The target was a DWNN domain-containing protein from Percomorphaceae.

Target sequence: MAHIHYKFASKRSPDTVIFDGPHITLQELKRLIMEREKLRSGDCDLQITNSQTKEEFTDGEGLIAKGSSVIVRRIPVVGARSSSNSKIRNMYVFSRSSHM

Starting minibinder, 82 residues: RKMTKKEVEDYFKKGKKLLEESPLKNKEELEELANSIMTDFLFDYLEKYEDELSEEDTEETVKTFLKMKKKLIKIIYKEKFQ

Here is the predicted structure of the unmutated complex.
Amino acid sequence: MAHIHYKFASKRSPDTVIFDGPHITLQELKRLIMEREKLRSGDCDLQITNSQTKEEFTDGEGLIAKGSSVIVRRIPVVGARSSSNSKIRNMYVFSRSSHM
Amino acid sequence: RKMTKKEVEDYFKKGKKLLEESPLKNKEELEELANSIMTDFLFDYLEKYEDELSEEDTEETVKTFLKMKKKLIKIIYKEKFQ
């Protein structure tokens, strides 16, 4: 079984997802992480960054090699659940004002 | 539903510890990490109390996390770079 190690900035310890084969797509990696963390894709998206190179993975069909370590950050999504529209606006504003 | 004083203190202490334990090179990295930490905390709180939050309470919650982030950046900058 192949592994990807992932870490959220808000957590002290990394965790692991497992899969078959030498690599996984970014899209599938996000799905596995959200499933393990019990996150709803309608509420947030994930920003995935290689821990060593600091390069952000942006192509959903792009491949991430087994044994990689990634940094994971939750980000707001456009088109979140309608009952949460004001929440999404507020979270987006928060994310954009980070350097203040 | 509004954040309690205890909840604010708990998030603040947790964020401070995470920042103190992280190797940071400069203020830009500090600001980025603080924002990432507080964004995750904000998502966590809003999802936990999804059904109990009015729009006004949500706005106050966001402002509270923003204040915590700004305060932590000031504290950690002084500790690490002065």

Every structure and every change in binding described here was computed, not measured at the bench.

## Mutant 1: T39S

Introducing T39S into the binder lowered its predicted affinity for the target. The threonine, on helix 2, only grazed target R74 and F94, and serine just grazed R73 and R74. Losing a methyl group may have loosened the fit, though such faint contacts explained little. The starting sequence remained the working design.

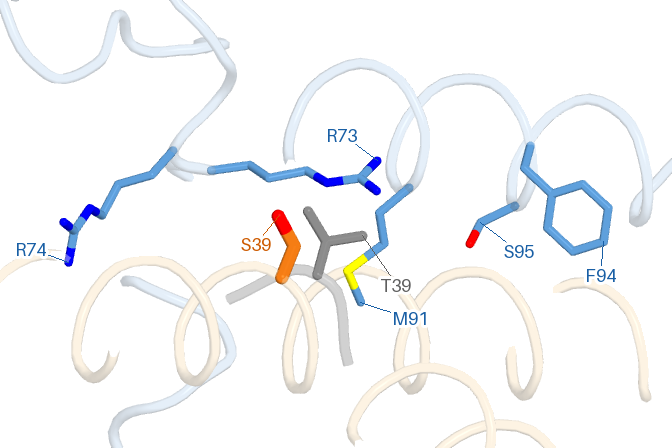
T39S, with the old side chain in gray, the new one in orange, and target residues including R73, R74 and F94 in blue. Throughout, dashed lines are the polar contacts of just the one model drawn; the discussion ignores those that don't recur across predictions.

## Mutant 2: E31I

The binder with E31I was expected to bind less avidly than the working design. This helix 2 glutamate had brushed target S98 and H99, whereas isoleucine found no lasting partner, and binder I37 lost target A9. The substitution may have left a greasy side chain with nowhere to bury itself, and it was dropped.

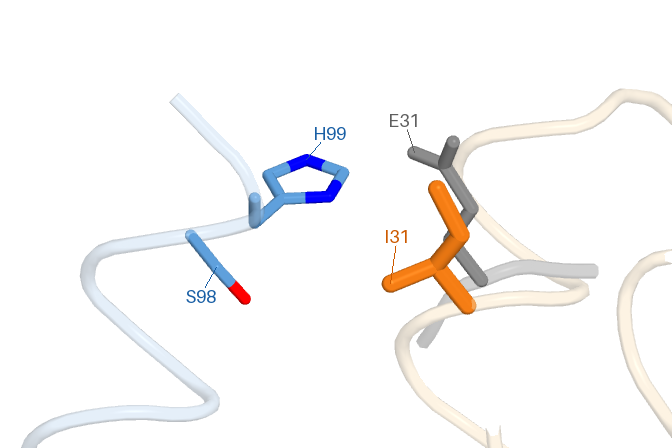
E31I beside target S98 and H99.

## Mutant 3: E50L

The modelled interaction between the target and the E50L variant suffered. From a binder loop, the glutamate had formed a salt bridge with target R40. Leucine, having no charge, merely skimmed R40 and S84. The lost charge pair was the likely cost, and E50 stayed.

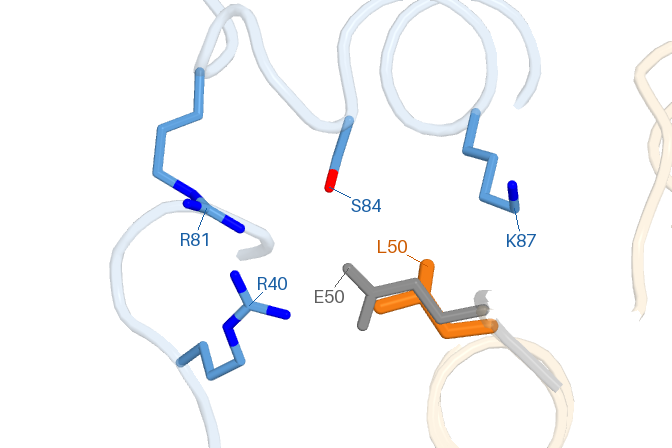
E50L with target R40, R81, S84 and K87.

## Mutant 4: E59K

E59K appeared to improve predicted binding. Its own contacts did not show why, since glutamate and lysine alike only brushed target N90 from helix 3. Along that helix, binder T58 gained packing against target N90 and binder L66 against target S97, while binder D40 lost a hydrogen bond to the backbone of target S10. This mutant became the working design.

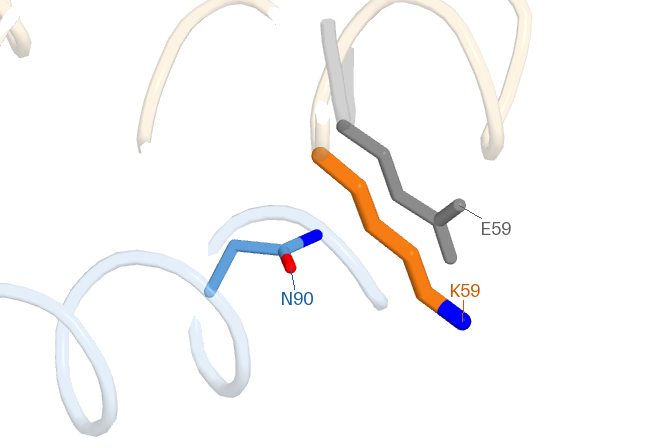
E59K near target N90.

## Mutant 5: S36V

Putting S36V into the binder sharply lowered its computed affinity. Both side chains lay against target R73 from helix 2, so the contacts hardly accounted for so large a drop. Serine had hydrogen-bonded to that arginine in the starting design, however, and a small polar group may suit this spot better than a branched hydrocarbon. Serine was retained.

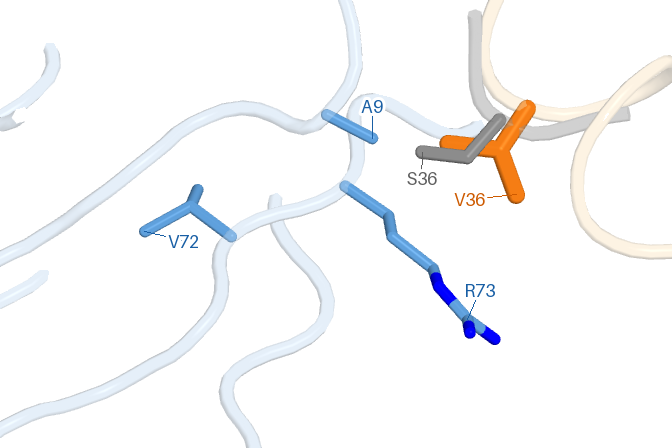
S36V with target A9, V72 and R73.

## Mutant 6: I73L

With I73L, the binder was predicted to bind far less avidly than the working design. Neither residue at this helix 3 position touched the target steadily. Yet binder T58, V62 and L66 lost their packing against target N90, F94 and S97, respectively. Perhaps moving the branch in the side chain altered how the whole helix sat. The substitution was discarded.

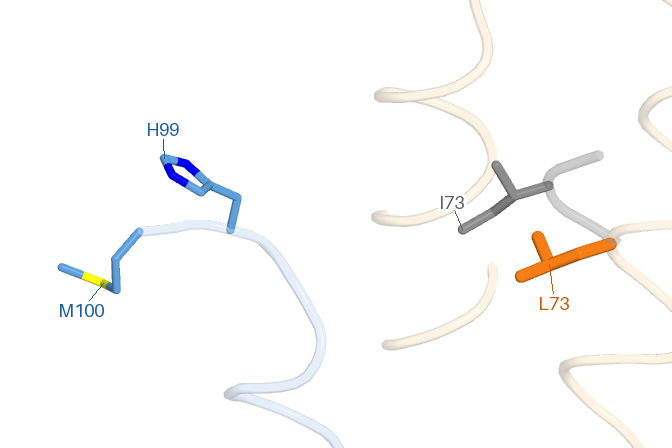
I73L with target H99 and M100.

## Mutant 7: L42F

The predicted interaction with the L42F variant suffered badly. Leucine on helix 2 had nestled against M91 and F94 on a target helix. With phenylalanine, the binder could not be placed reliably, so there were no new contacts to interpret. The ring may have been too bulky for that hydrophobic patch, and leucine stayed.

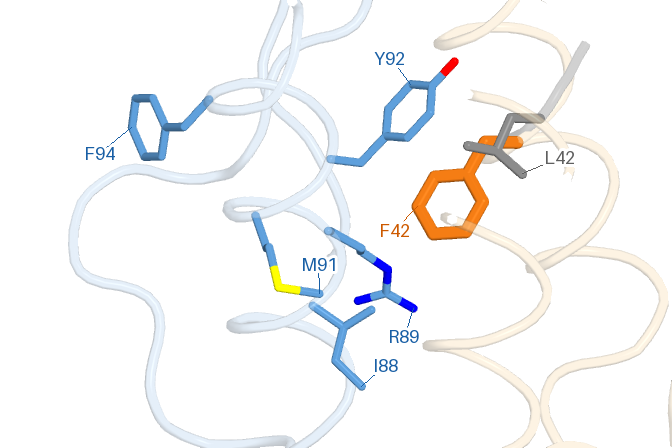
L42F with target I88, M91, Y92 and F94.

## Mutant 8: L46F+E47L+I73F

L46F+E47L+I73F appeared to impair modelled binding severely. On helix 2, F46 packed against target K87 and I88, where leucine had only skimmed the surface, but L47 gave up the glutamate's salt bridge to target R74. Binder E50 also lost its bridge to target R40, and position 73 on helix 3 still had no steady partner. The lost bridges may have outweighed the added packing, but no single substitution could be blamed, and none was kept.

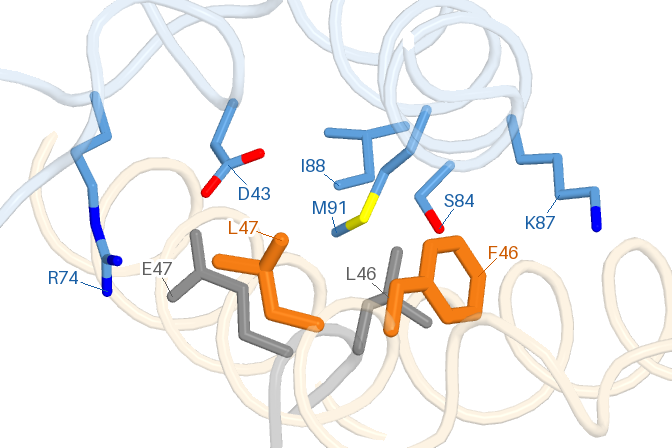
L46F+E47L with target D43, R74, K87 and I88.

## Mutant 9: V8I+T39S+F43W

Introducing V8I+T39S+F43W raised the binder's predicted affinity. Position 8, on helix 1, had no steady target contact before or after, and position 39 leaned on target F94 either way. On helix 2, W43 kept phenylalanine's contacts with target C44, R74, I75 and M91, added D43 and P76, and hydrogen-bonded to the R74 backbone. Binder N35 and D40 also gained hydrogen bonds to the target's backbone.

This mutant alone could not apportion the credit. All three substitutions entered the working design, including T39S, which had been unfavorable by itself.

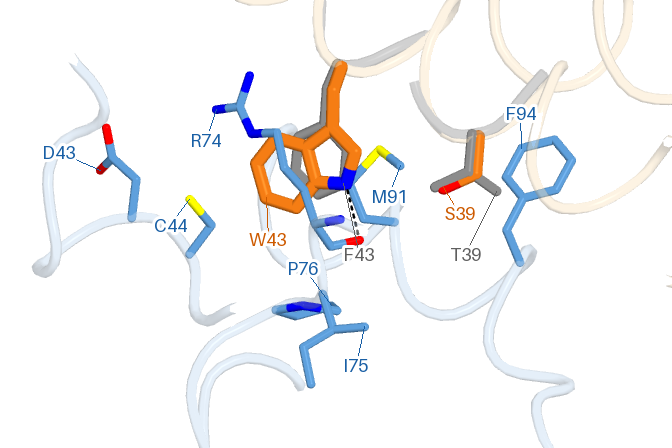
T39S+F43W with target C44, R74, I75, P76, M91 and F94.

## Mutant 10: S39I

The binder with S39I was expected to bind less avidly than the working design. Serine had rested on target F94, but isoleucine met target R73 instead, and the binder shifted. Binder N35, M38 and L42 all lost contacts with F94, suggesting that the larger side chain pushed helix 2 away from that ring. S39 remained.

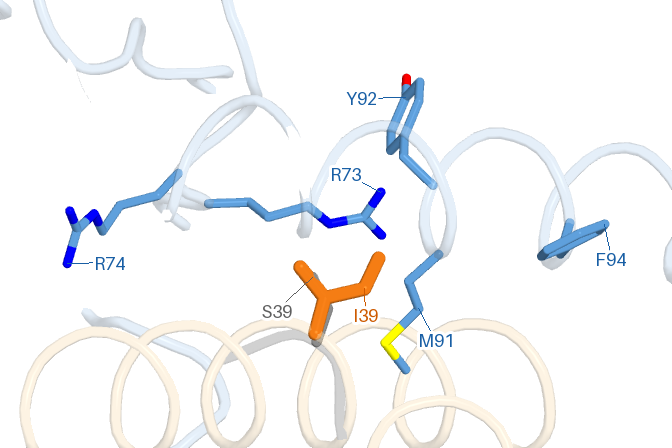
S39I with target R73, R74, M91 and F94.

## Mutant 11: E55N

The computed interaction with the E55N variant was essentially unaffected. The helix 3 glutamate had formed a salt bridge with target R89, while asparagine only brushed target S86. That bridge seemed dispensable, as charge pairs exposed to water often are. The working design kept E55.

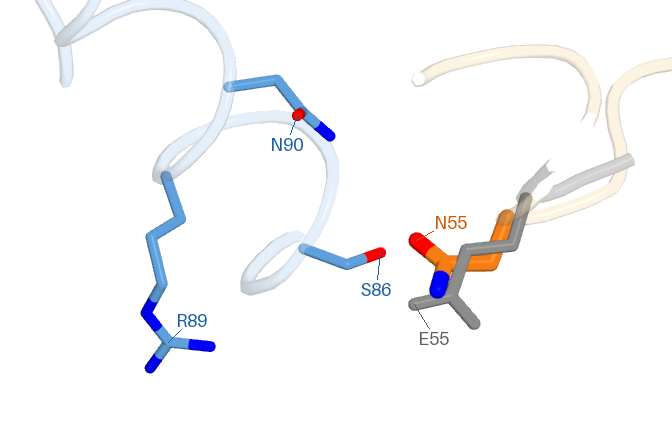
E55N with target S86, R89 and N90.

## Mutant 12: E47Q

E47Q appeared to have little effect on predicted binding. The glutamate had paired with target R74 but also sat near the negative charge of target D43. Neutral glutamine only grazed target K38 and L39, and binder D40 took up a bridge to R74. That replacement, with relief of the repulsion, may have offset the loss. E47Q was not carried forward.

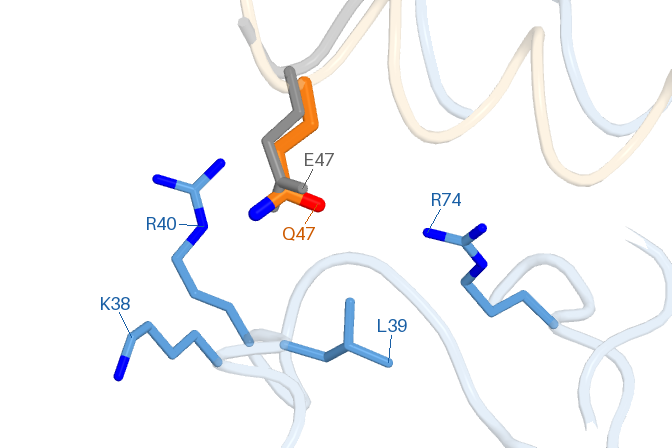
E47Q with target K38, L39, R40 and R74.

## Mutant 13: W43F

Introducing the reversion W43F greatly lowered predicted affinity. Phenylalanine still packed against target C44, R74, I75, P76 and M91, but it no longer reached target D43 and had no ring NH to donate to the R74 backbone. Binder D40 also lost its bond to the backbone of target A9. Because I8 and S39 were still present, this mutant isolated the value of the tryptophan, which was kept.

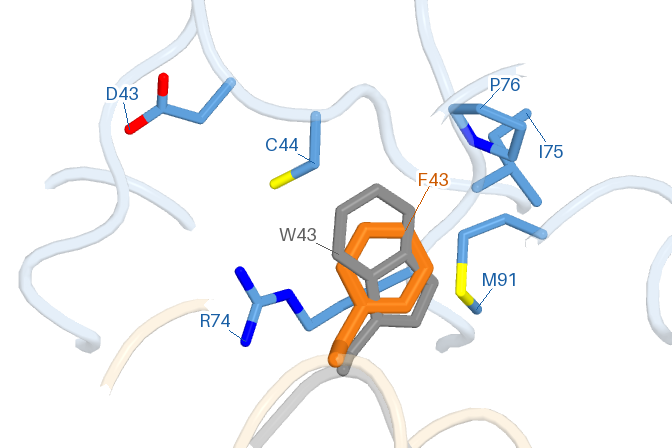
W43F with target D43, C44, R74, I75, P76 and M91.

## Mutant 14: K69R

The K69R binder was expected to bind about as avidly as the working design. From helix 3, lysine had scarcely reached target F94, whereas arginine lay against it, as a flat guanidinium group can against an aromatic ring. Elsewhere, binder W43 and L46 traded target M91 and K87 for I88. These changes may have cancelled out, and lysine stayed.

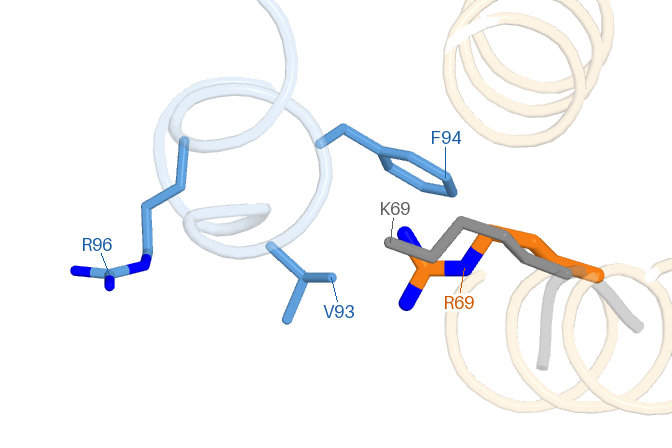
K69R with target V93, F94 and R96.

## Mutant 15: N35Y

The modelled interaction with the N35Y variant benefited. Asparagine on helix 2 had touched target F94 and hydrogen-bonded to its backbone. Tyrosine spread across target R73, F94, S95, S98 and H99 and hydrogen-bonded to S95, so a broad ring with a polar tip plausibly suited this mixed surface. Target R73 also gained a salt bridge from binder E32 and a hydrogen bond from binder S36. N35Y joined the working design.

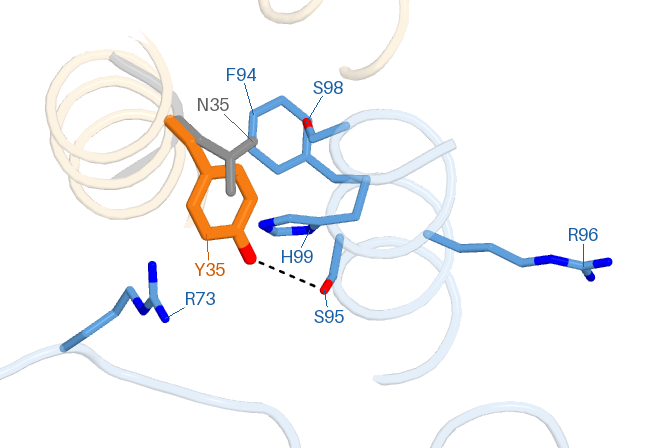
N35Y with target R73, F94, S95, S98 and H99.

## Mutant 16: E32R+L46Y+E50P

E32R+L46Y+E50P appeared to impair computed binding greatly. The binder shifted, and position 32 on helix 2, its charge reversed, left target R73 for target E56 and M100. Binder Y46 touched target K87 and M91 as leucine had. Binder P50 replaced salt bridges to target R40 and K87 with a backbone hydrogen bond to K87, and binder L18 came off target S10 and R12. Removing acids from a basic surface probably hurt, though the effects could not be separated. All three were dropped.

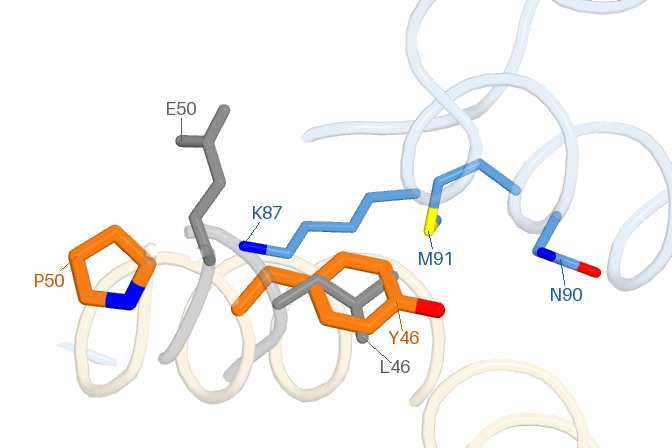
L46Y+E50P with target K87, N90 and M91, the old binder superimposed on the new pose.

## Mutant 17: E21Y

Introducing E21Y left predicted affinity about where it was. The helix 1 glutamate had formed a salt bridge with target R12, and tyrosine made no lasting contact. This bridge apparently contributed little, and the working design was unchanged.

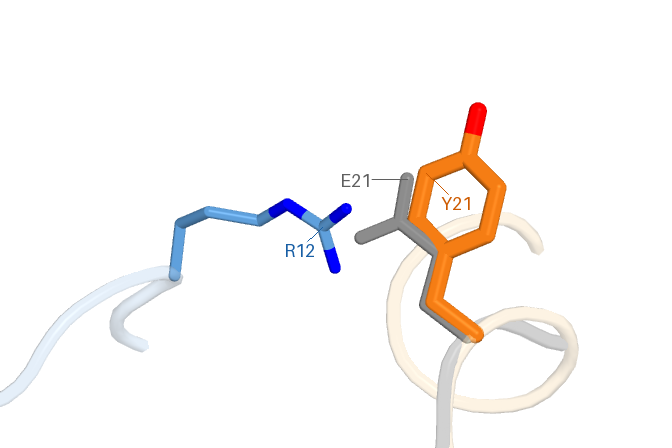
E21Y near target R12.

## Mutant 18: G15T+Y35S+E50G

The binder with G15T+Y35S+E50G was predicted to bind far less avidly than the working design. Position 15, on helix 1, had no steady target contact in either form. Binder S35 only grazed target R73 and M100 in place of tyrosine's broad footprint, and G50 exchanged the loop's salt bridges for a backbone hydrogen bond to target K87. The binder shifted, and its E32 and S36 let go of target R73. Losses at both 35 and 50 could have contributed, and the mutant was set aside.

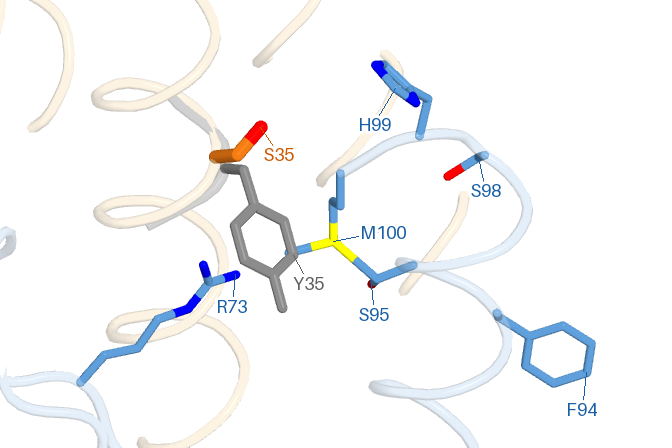
Y35S with target R73, F94, S95, S98, H99 and M100.

## The final design

The best design was mutant 15, carrying V8I+N35Y+T39S+F43W+E59K relative to the start. It was predicted to bind far better than the starting binder, and its interface was modelled with confidence.

Final sequence: RKMTKKEIEDYFKKGKKLLEESPLKNKEELEELAYSIMSDFLWDYLEKYEDELSEEDTKETVKTFLKMKKKLIKIIYKEKFQ

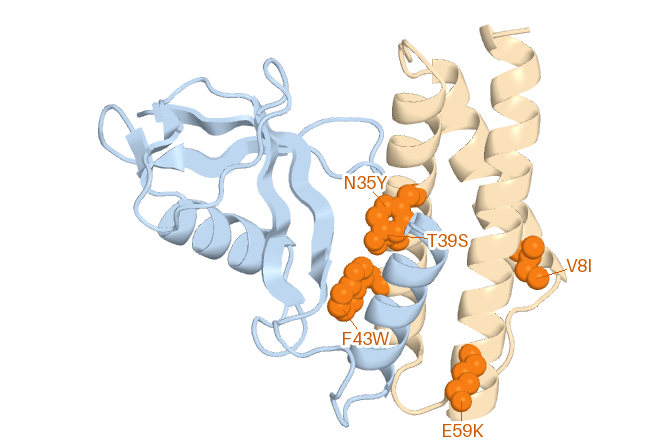
The whole final complex, with the target in pale blue, the binder in pale orange, and side chains that differ from the start as orange spheres.

So what did this target want? Above all, the predictions favored two aromatics capable of hydrogen bonding on binder helix 2. Tryptophan at 43 covered the target's surface around C44, R74 to P76 and M91 while bonding to the R74 backbone, and tyrosine at 35 spanned target R73 and the helix bearing F94. Between them, the favored binder residues were more modest in size: serine at 36 beside target R73, something smaller than isoleucine at 39, and leucine at 42 against target M91 and F94. Binder D40 bonded to the target's A9 and S10 loop, though it was never varied.

Around that core, the predictions favored glutamate at binder position 50, facing target R40 and K87, and less certainly at 32, facing target R73. The salt bridges from binder positions 21, 47 and 55 could each be given up at little predicted cost. On helix 3, lysine at 59 and isoleucine at 73 were preferred, for reasons their direct contacts did not reveal.

The changes to avoid, by these predictions, were shrinking the binder's aromatics at 35 and 43, adding bulk at 42, putting branched hydrophobic side chains at 31, 36 or 39, replacing I73, and removing the charge at 50.